# Editing a minibinder against a PBP family phospholipid-binding protein

The target is a phospholipid-binding protein of the PBP family from Actinomycetes.

Target sequence: MSITVSSSAFADGGDIPRRFTCDGDDLSPPLAFGGIPSGARELTLLVEDPDAPNGTFVHWVAWGIDPAQPTLGEGEAAGGSGSNGFGRTGYGGPCPPPGPAHRYIFKVFALSRPSGLRAGATAADLRSAADGAVLAEGTLTGRYARE

Starting binder sequence: RVREVLREIGFEAEVFYRLVRKLLKRIKREDGVDVRESDLYPVVLEEIIENGYSSDIPVDELVEAMLPVVRREARRVYERRKR

Predicted structure:
Amino acid sequence: MSITVSSSAFADGGDIPRRFTCDGDDLSPPLAFGGIPSGARELTLLVEDPDAPNGTFVHWVAWGIDPAQPTLGEGEAAGGSGSNGFGRTGYGGPCPPPGPAHRYIFKVFALSRPSGLRAGATAADLRSAADGAVLAEGTLTGRYARE
Amino acid sequence: RVREVLREIGFEAEVFYRLVRKLLKRIKREDGVDVRESDLYPVVLEEIIENGYSSDIPVDELVEAMLPVVRREARRVYERRKR
């Protein structure tokens, strides 16, 4: 069973509004998660750009999202925040090179047990904590190009 | 040119463009100097190469480290265009 990941700000495969990028307010977009298994103890979220020139780039490492309240509002922090590729905790919006759009993949894992992650955790830490505990997962893909 | 240089030195493009954006905004806010983002590419690249900065360094630390040099160059570009 897969999780639905959606945003009221853009459709799956659609353009991420400038407001949620380095060219705007750099706010995290609003997100909603559906189809969560009844056994889920925690939702975690990883936002990555697989199109970055030097390999996949991490924009957001988040955890501690309550399966009973499976949404994050615009600019809302999750219960826990990890390190992004810009060297800070929390969300860092798309800031690709001028040219073709990059994809920004918002991936959610529903975990059968608490992740146990600590502040500053990396994407690798999140994937390691999720290993063996994932009940379901899903993605939302946004696109952004700079001129 | 920028993308080729960044690839050659192994510097993450998303970090570079965000760094330039932050420097640009900071200089405009603090100094009243309004230049184009692309006007800063050469001096920011030069600072990265000369100092051996890694894109693993937090962007905000890179901003603070290169702000004095970059604001000086931004001022030069700005004044040249006013002539």

All structures and binding effects here are computed rather than measured, so they may be mistaken.

## 1. E37Y

Binder E37, in helix 3, forms a salt bridge with target R146 and lies near the target's acidic D23. With tyrosine here, predicted affinity falls sharply.

The mutant cannot be placed reliably on the target. Tyrosine is bulky and uncharged, so losing the pairing with R146 is a likely cause. The starting design remains the parent sequence.

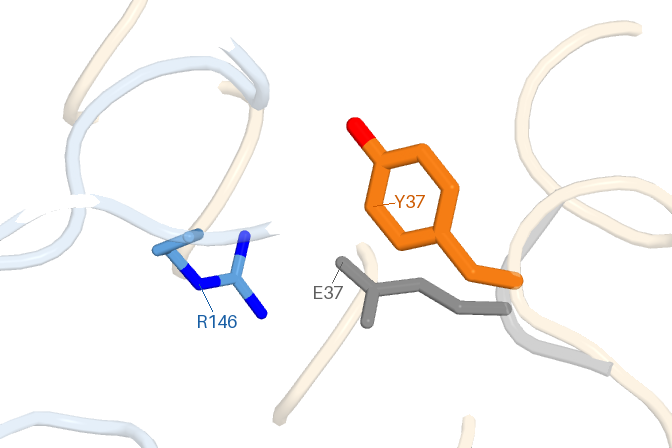
E37Y overlaid on the parent pose beside target R146, with the old side chain gray, the new one orange and the target blue. Here and below, any dashes link polar atoms that lie close in one sampled model; the text counts only contacts that most of the models share.

## 2. R3L

In helix 1, binder R3 rests against target P97. The leucine mutant is a better predicted binder and becomes the parent sequence.

L3 touches the same proline, whose nonpolar ring probably suits a hydrophobic neighbor better than a charged one.

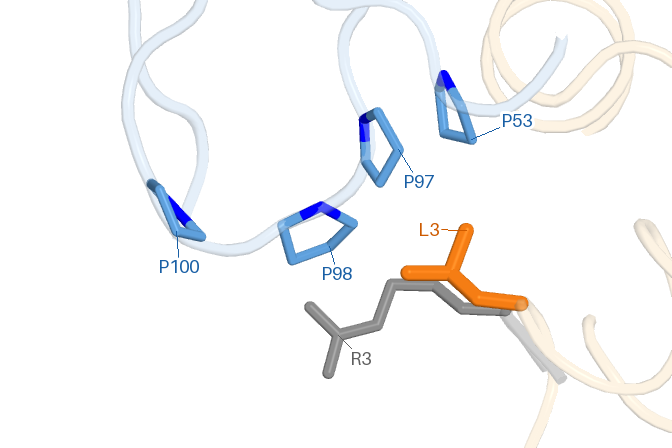
R3L with target P53, P97, P98 and P100.

## 3. R21W

Binder R21, in helix 2, forms a salt bridge with target D23 and hydrogen bonds to the backbone of C22 and D23, close to the target's positive R18 and R146. Predicted binding is reduced with tryptophan, so R21 stays.

W21 contacts and bonds to target C22, but the salt bridge disappears, as does binder K25's bond to target G24. These polar links seem to outweigh any relief from repulsion.

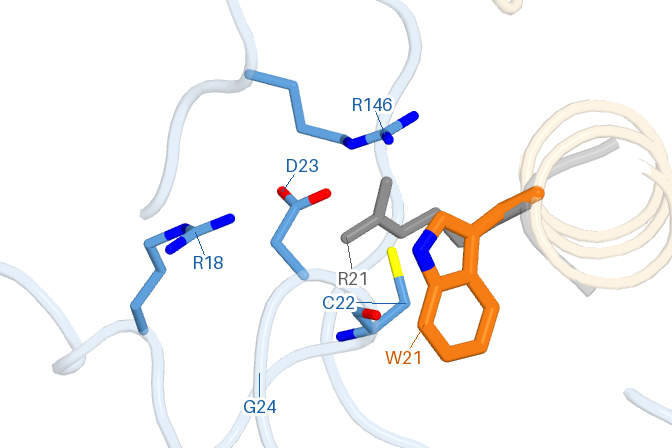
R21W among target R18, C22, D23, G24 and R146.

## 4. L3F and E14K

Binder L3 touches target P97. Binder E14, in helix 2, nestles against target F57, F86 and C95 near D49, hydrogen bonding to Y104 and the C95 backbone. The double mutant greatly underperforms in silico and is dropped.

No dependable bound structure emerges. Reversing a charge at so connected a position is suspect, but this mutant cannot separate the edits.

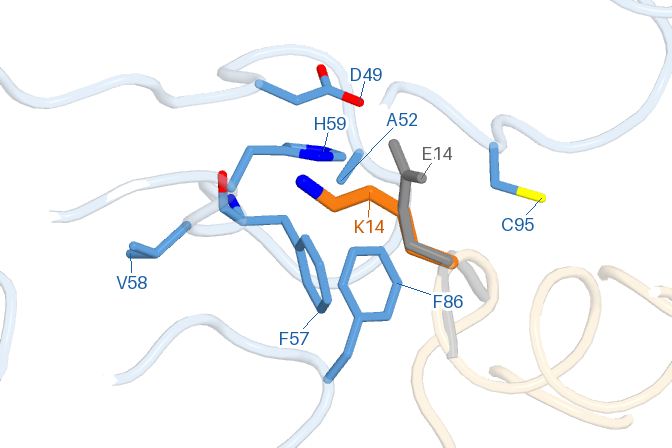
E14K overlaid on the parent pose, with target D49, F57, H59, F86 and C95.

## 5. K25R

Binder K25, in helix 2, donates hydrogen bonds to the target backbone at C22 and G24. Predicted binding is essentially unchanged with arginine, and the parent sequence keeps lysine.

R25 bonds to the target backbone at D23 and G24, apparently an even trade between two long, positive side chains.

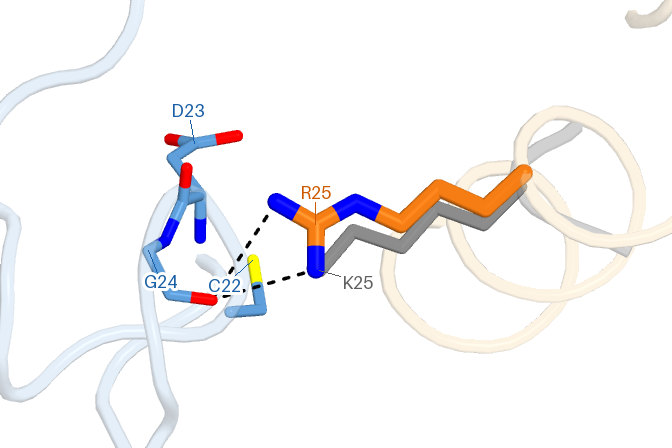
K25R beside target C22, D23 and G24.

## 6. E14K

This time lysine alone replaces binder E14, the partner of target Y104 and C95. Predicted binding is far weaker, and E14 is retained.

The binding mode is again uncertain, so this edit is damaging even without L3F. Nearby target D49 might seem to invite a positive charge, but lysine is longer than glutamate and cannot accept hydrogen bonds, which may make it a poor fit.

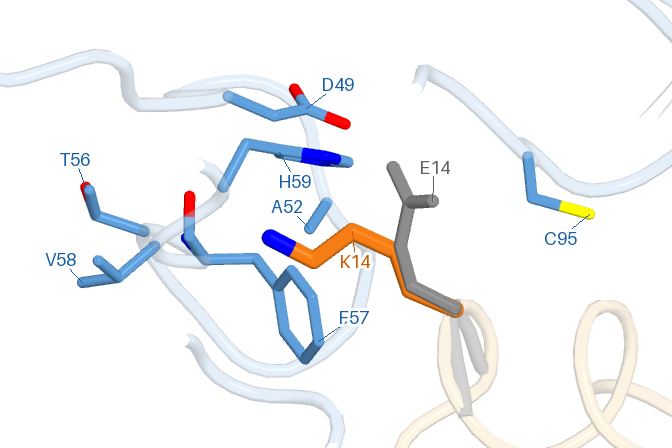
E14K superimposed on the parent pose near target D49, F57, H59 and C95.

## 7. E14W and K25Y

Aromatic rings replace binder E14, which lies against target F57, F86 and C95, and binder K25, which bonds to the target backbone at C22 and G24. The result is a much poorer predicted binder, and neither edit is kept.

There is no trustworthy complex to inspect. Tryptophan may crowd the site around position 14, though K25Y could contribute too.

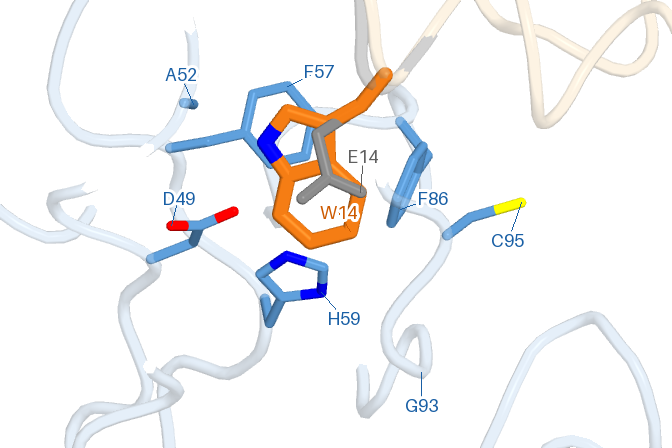
E14W laid over the parent pose among target D49, F57, H59, F86 and C95.

## 8. Y17Q

Binder Y17, in helix 2, lies against target P97 and P98. Predicted affinity falls steeply with glutamine, so tyrosine stays.

The mutant's placement is unresolved. Aromatic rings stack well on prolines, and a flexible amide probably cannot replace that broad surface.

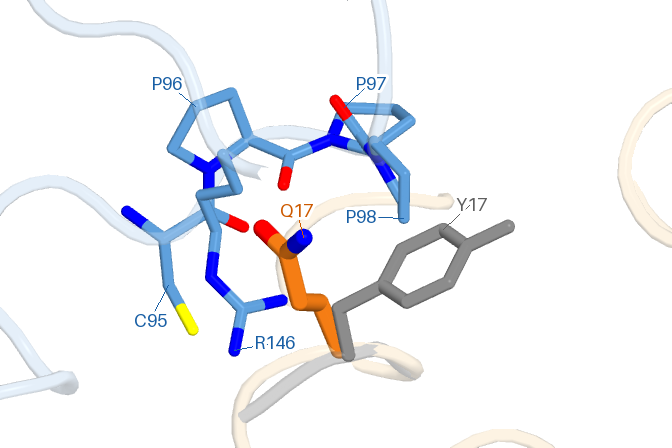
Y17Q overlaid on the parent pose near target P96, P97 and P98.

## 9. R18M

The binder's R18, in helix 2, forms a salt bridge with target D26, touches F86, G92 and C95, and bonds to the G93 backbone. Methionine greatly outperforms it in silico and joins the parent sequence.

M18 sits against target C22, F86 and C95, and binder R21 gains packing against C22. This largely nonpolar patch appears to favor a flexible hydrophobic side chain, even at the price of a salt bridge.

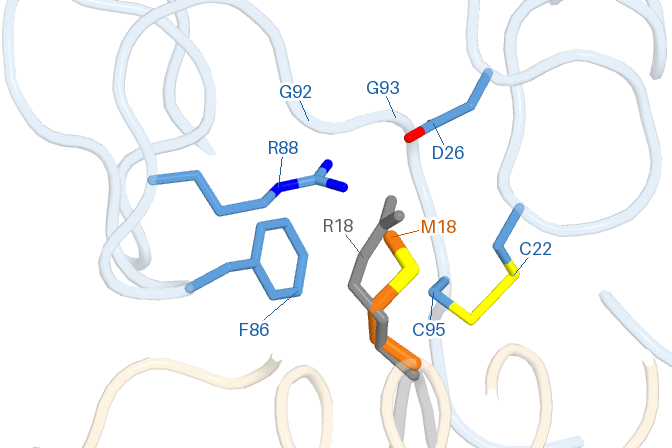
R18M with target C22, D26, F86, R88 and C95.

## 10. K22L and K25R

In helix 2, binder K22 sits near the similarly charged target R88, while binder K25 bonds to the target backbone at C22 and G24. Predicted binding is improved, and both edits enter the parent sequence.

L22 only grazes target R88, R25 bonds to the backbone of target D23 and G24, and binder E14 gains a hydrogen bond to target H59. Since K25R alone made little difference in an earlier parent, relief of repulsion by K22L is the likelier explanation.

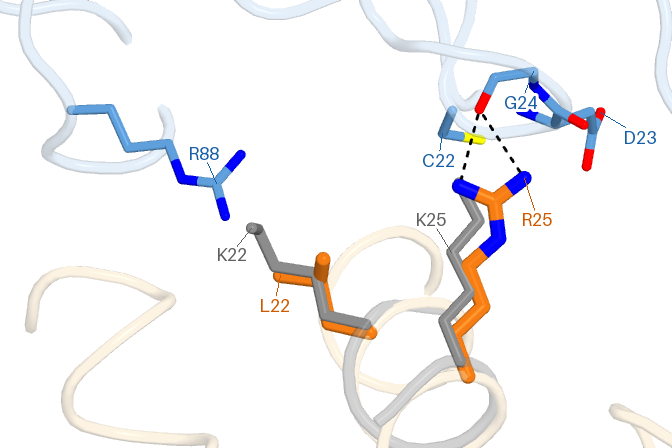
K22L and K25R with target C22, D23, G24 and R88.

## 11. E12D and E14D

Both edits shorten an acidic side chain. Binder loop residue E12 touches target F57, while binder E14 contacts target F57, F86, C95, H59 and Y104. Predicted binding is about the same, and the parent sequence stands.

D12 touches target N54 and F57. D14 still meets F57 but loses its hydrogen bonds and other packing. Elsewhere, binder A13 gains a backbone bond to target N54, and binder L22 settles against target R88. These gains may compensate, or a modestly sized acid at 14 may matter more than its exact bonds.

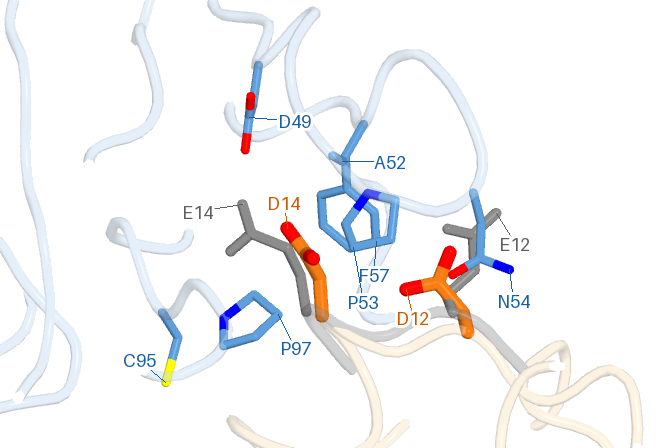
E12D and E14D with target D49, N54, F57 and C95.

## 12. L3Y and V59E

Binder L3 contacts target P97. Binder V59, in helix 4, leans on target F86 and R88 and shares a backbone hydrogen bond with F86. This mutant underperforms in silico and is set aside.

Y3 adds contact with target P53, and E59 adds a salt bridge to target R88. However, binder D60 loses its own bridge to R88, binder P58 leaves target G87, and binder R21 loses its bond to the target D23 backbone. The losses may outweigh the gains, but this pair alone cannot show which edit is responsible.

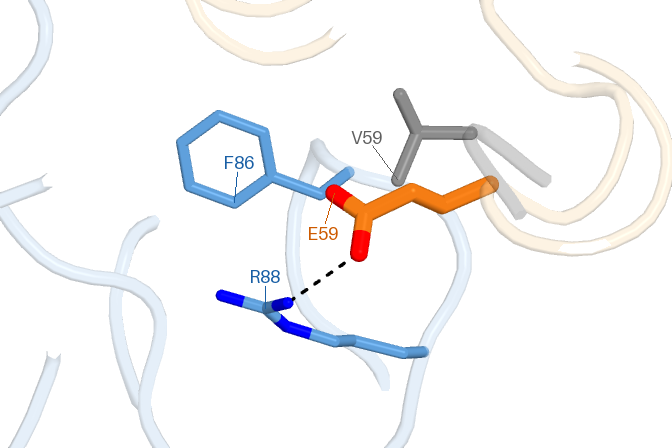
V59E beside target F86 and R88.

## 13. E12T and D60E

Binder E12 rests on target F57, and binder D60, in helix 4, pairs with target R88. Predicted affinity holds roughly steady, so neither edit is adopted.

T12 still touches F57, and E60 keeps the salt bridge while packing against R88. Binder A13 gains a backbone bond to target N54, whereas binder E14 loses its F86 contact and its bonds to H59 and C95 on the target. The changes seem to balance.

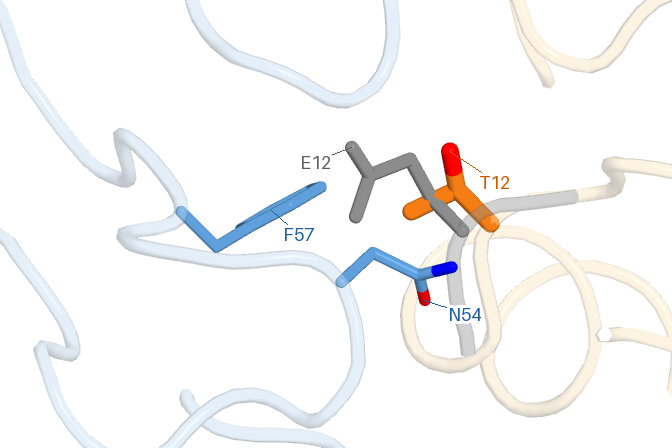
E12T beside target N54 and F57.

## 14. E37D

Aspartate shortens binder E37, the salt bridge partner of target R146. Predicted binding is effectively unchanged, and E37 remains.

D37 keeps the bridge and is no longer close to target D23, although binder R21 loses its bonds to the target backbone. Set beside E37Y, this suggests that charge matters more here than exact length.

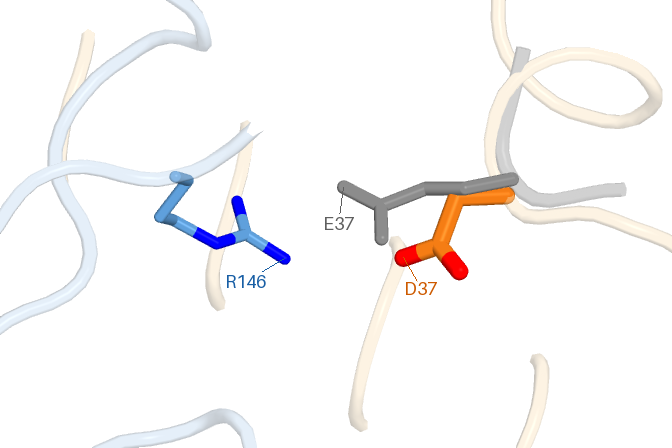
E37D with target R146.

## 15. V59E

Glutamate alone now replaces binder V59, which sits against target F86 and R88. Predicted binding is weaker, so valine is kept.

E59 preserves those contacts and forms a salt bridge with R88, but binder D60 again loses its bridge and binder P58 its contact with target G87. The new acid probably takes over an existing partner while disturbing the adjacent loop.

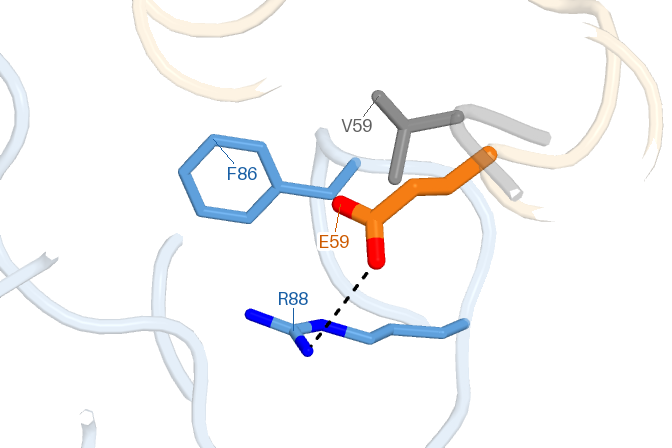
V59E with target F86 and R88.

## 16. A13M and V59H

Binder A13, in helix 2, touches target P53, while binder V59 contacts target R88 and bonds backbone to backbone with F86. Predicted binding is greatly reduced, and the parent sequence is retained.

M13 reaches target P53 and P97, and binder E14 gains contact with target P96. H59 keeps only target R88, and binder P58 parts from target G87. Losing the hold on F86 is a plausible cause, but added bulk at 13 cannot be excluded.

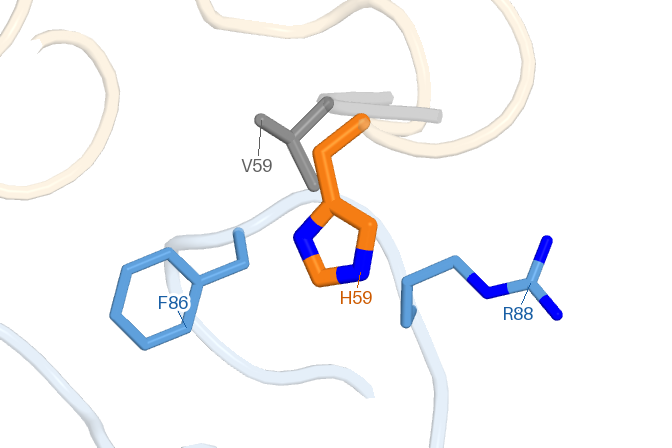
V59H near target F86 and R88.

## What the target wants from a binder

The best design is mutant 10, which carries R3L, R18M, K22L and K25R. It is a far better predicted binder than the start, and its interface is modelled with confidence.

Final sequence: RVLEVLREIGFEAEVFYMLVRLLLRRIKREDGVDVRESDLYPVVLEEIIENGYSSDIPVDELVEAMLPVVRREARRVYERRKR

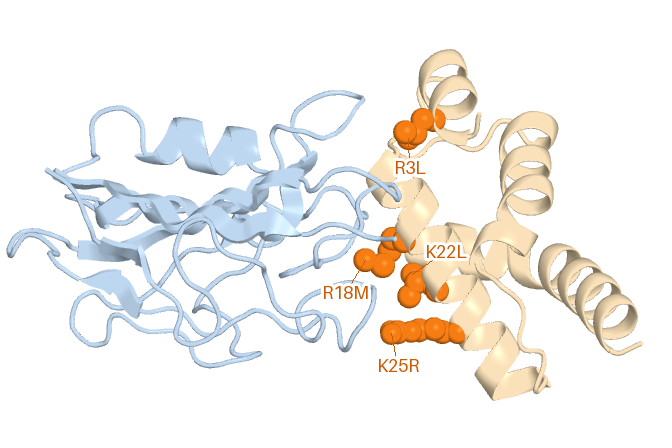
The final complex, with the target pale blue, the binder pale orange and side chains that differ from the start as orange spheres.

The predictions favor an interface centered on binder helix 2: an acid at 14 beside target F57, an aromatic ring at 17 against target P97 and P98, and a hydrophobic methionine at 18 against target C22, F86 and C95. Binder R21 supplies a charge partner for target D23, while either lysine or arginine at 25 reaches the neighboring target backbone.

Around this core, they favor leucine at binder position 3 against target P97, an acid at 37 for target R146, and valine at 59 against target F86. Target R88 appears best served by an acid at binder position 60 and probably an uncharged residue at 22. Binder position 12 seems tolerant.

The predictions argue against lysine at binder position 14, glutamine at 17, bulky aromatics in place of the charges at 21 and 37, and glutamate at 59. Tryptophan at 14 and histidine at 59 are also suspect, though each appears only alongside another edit.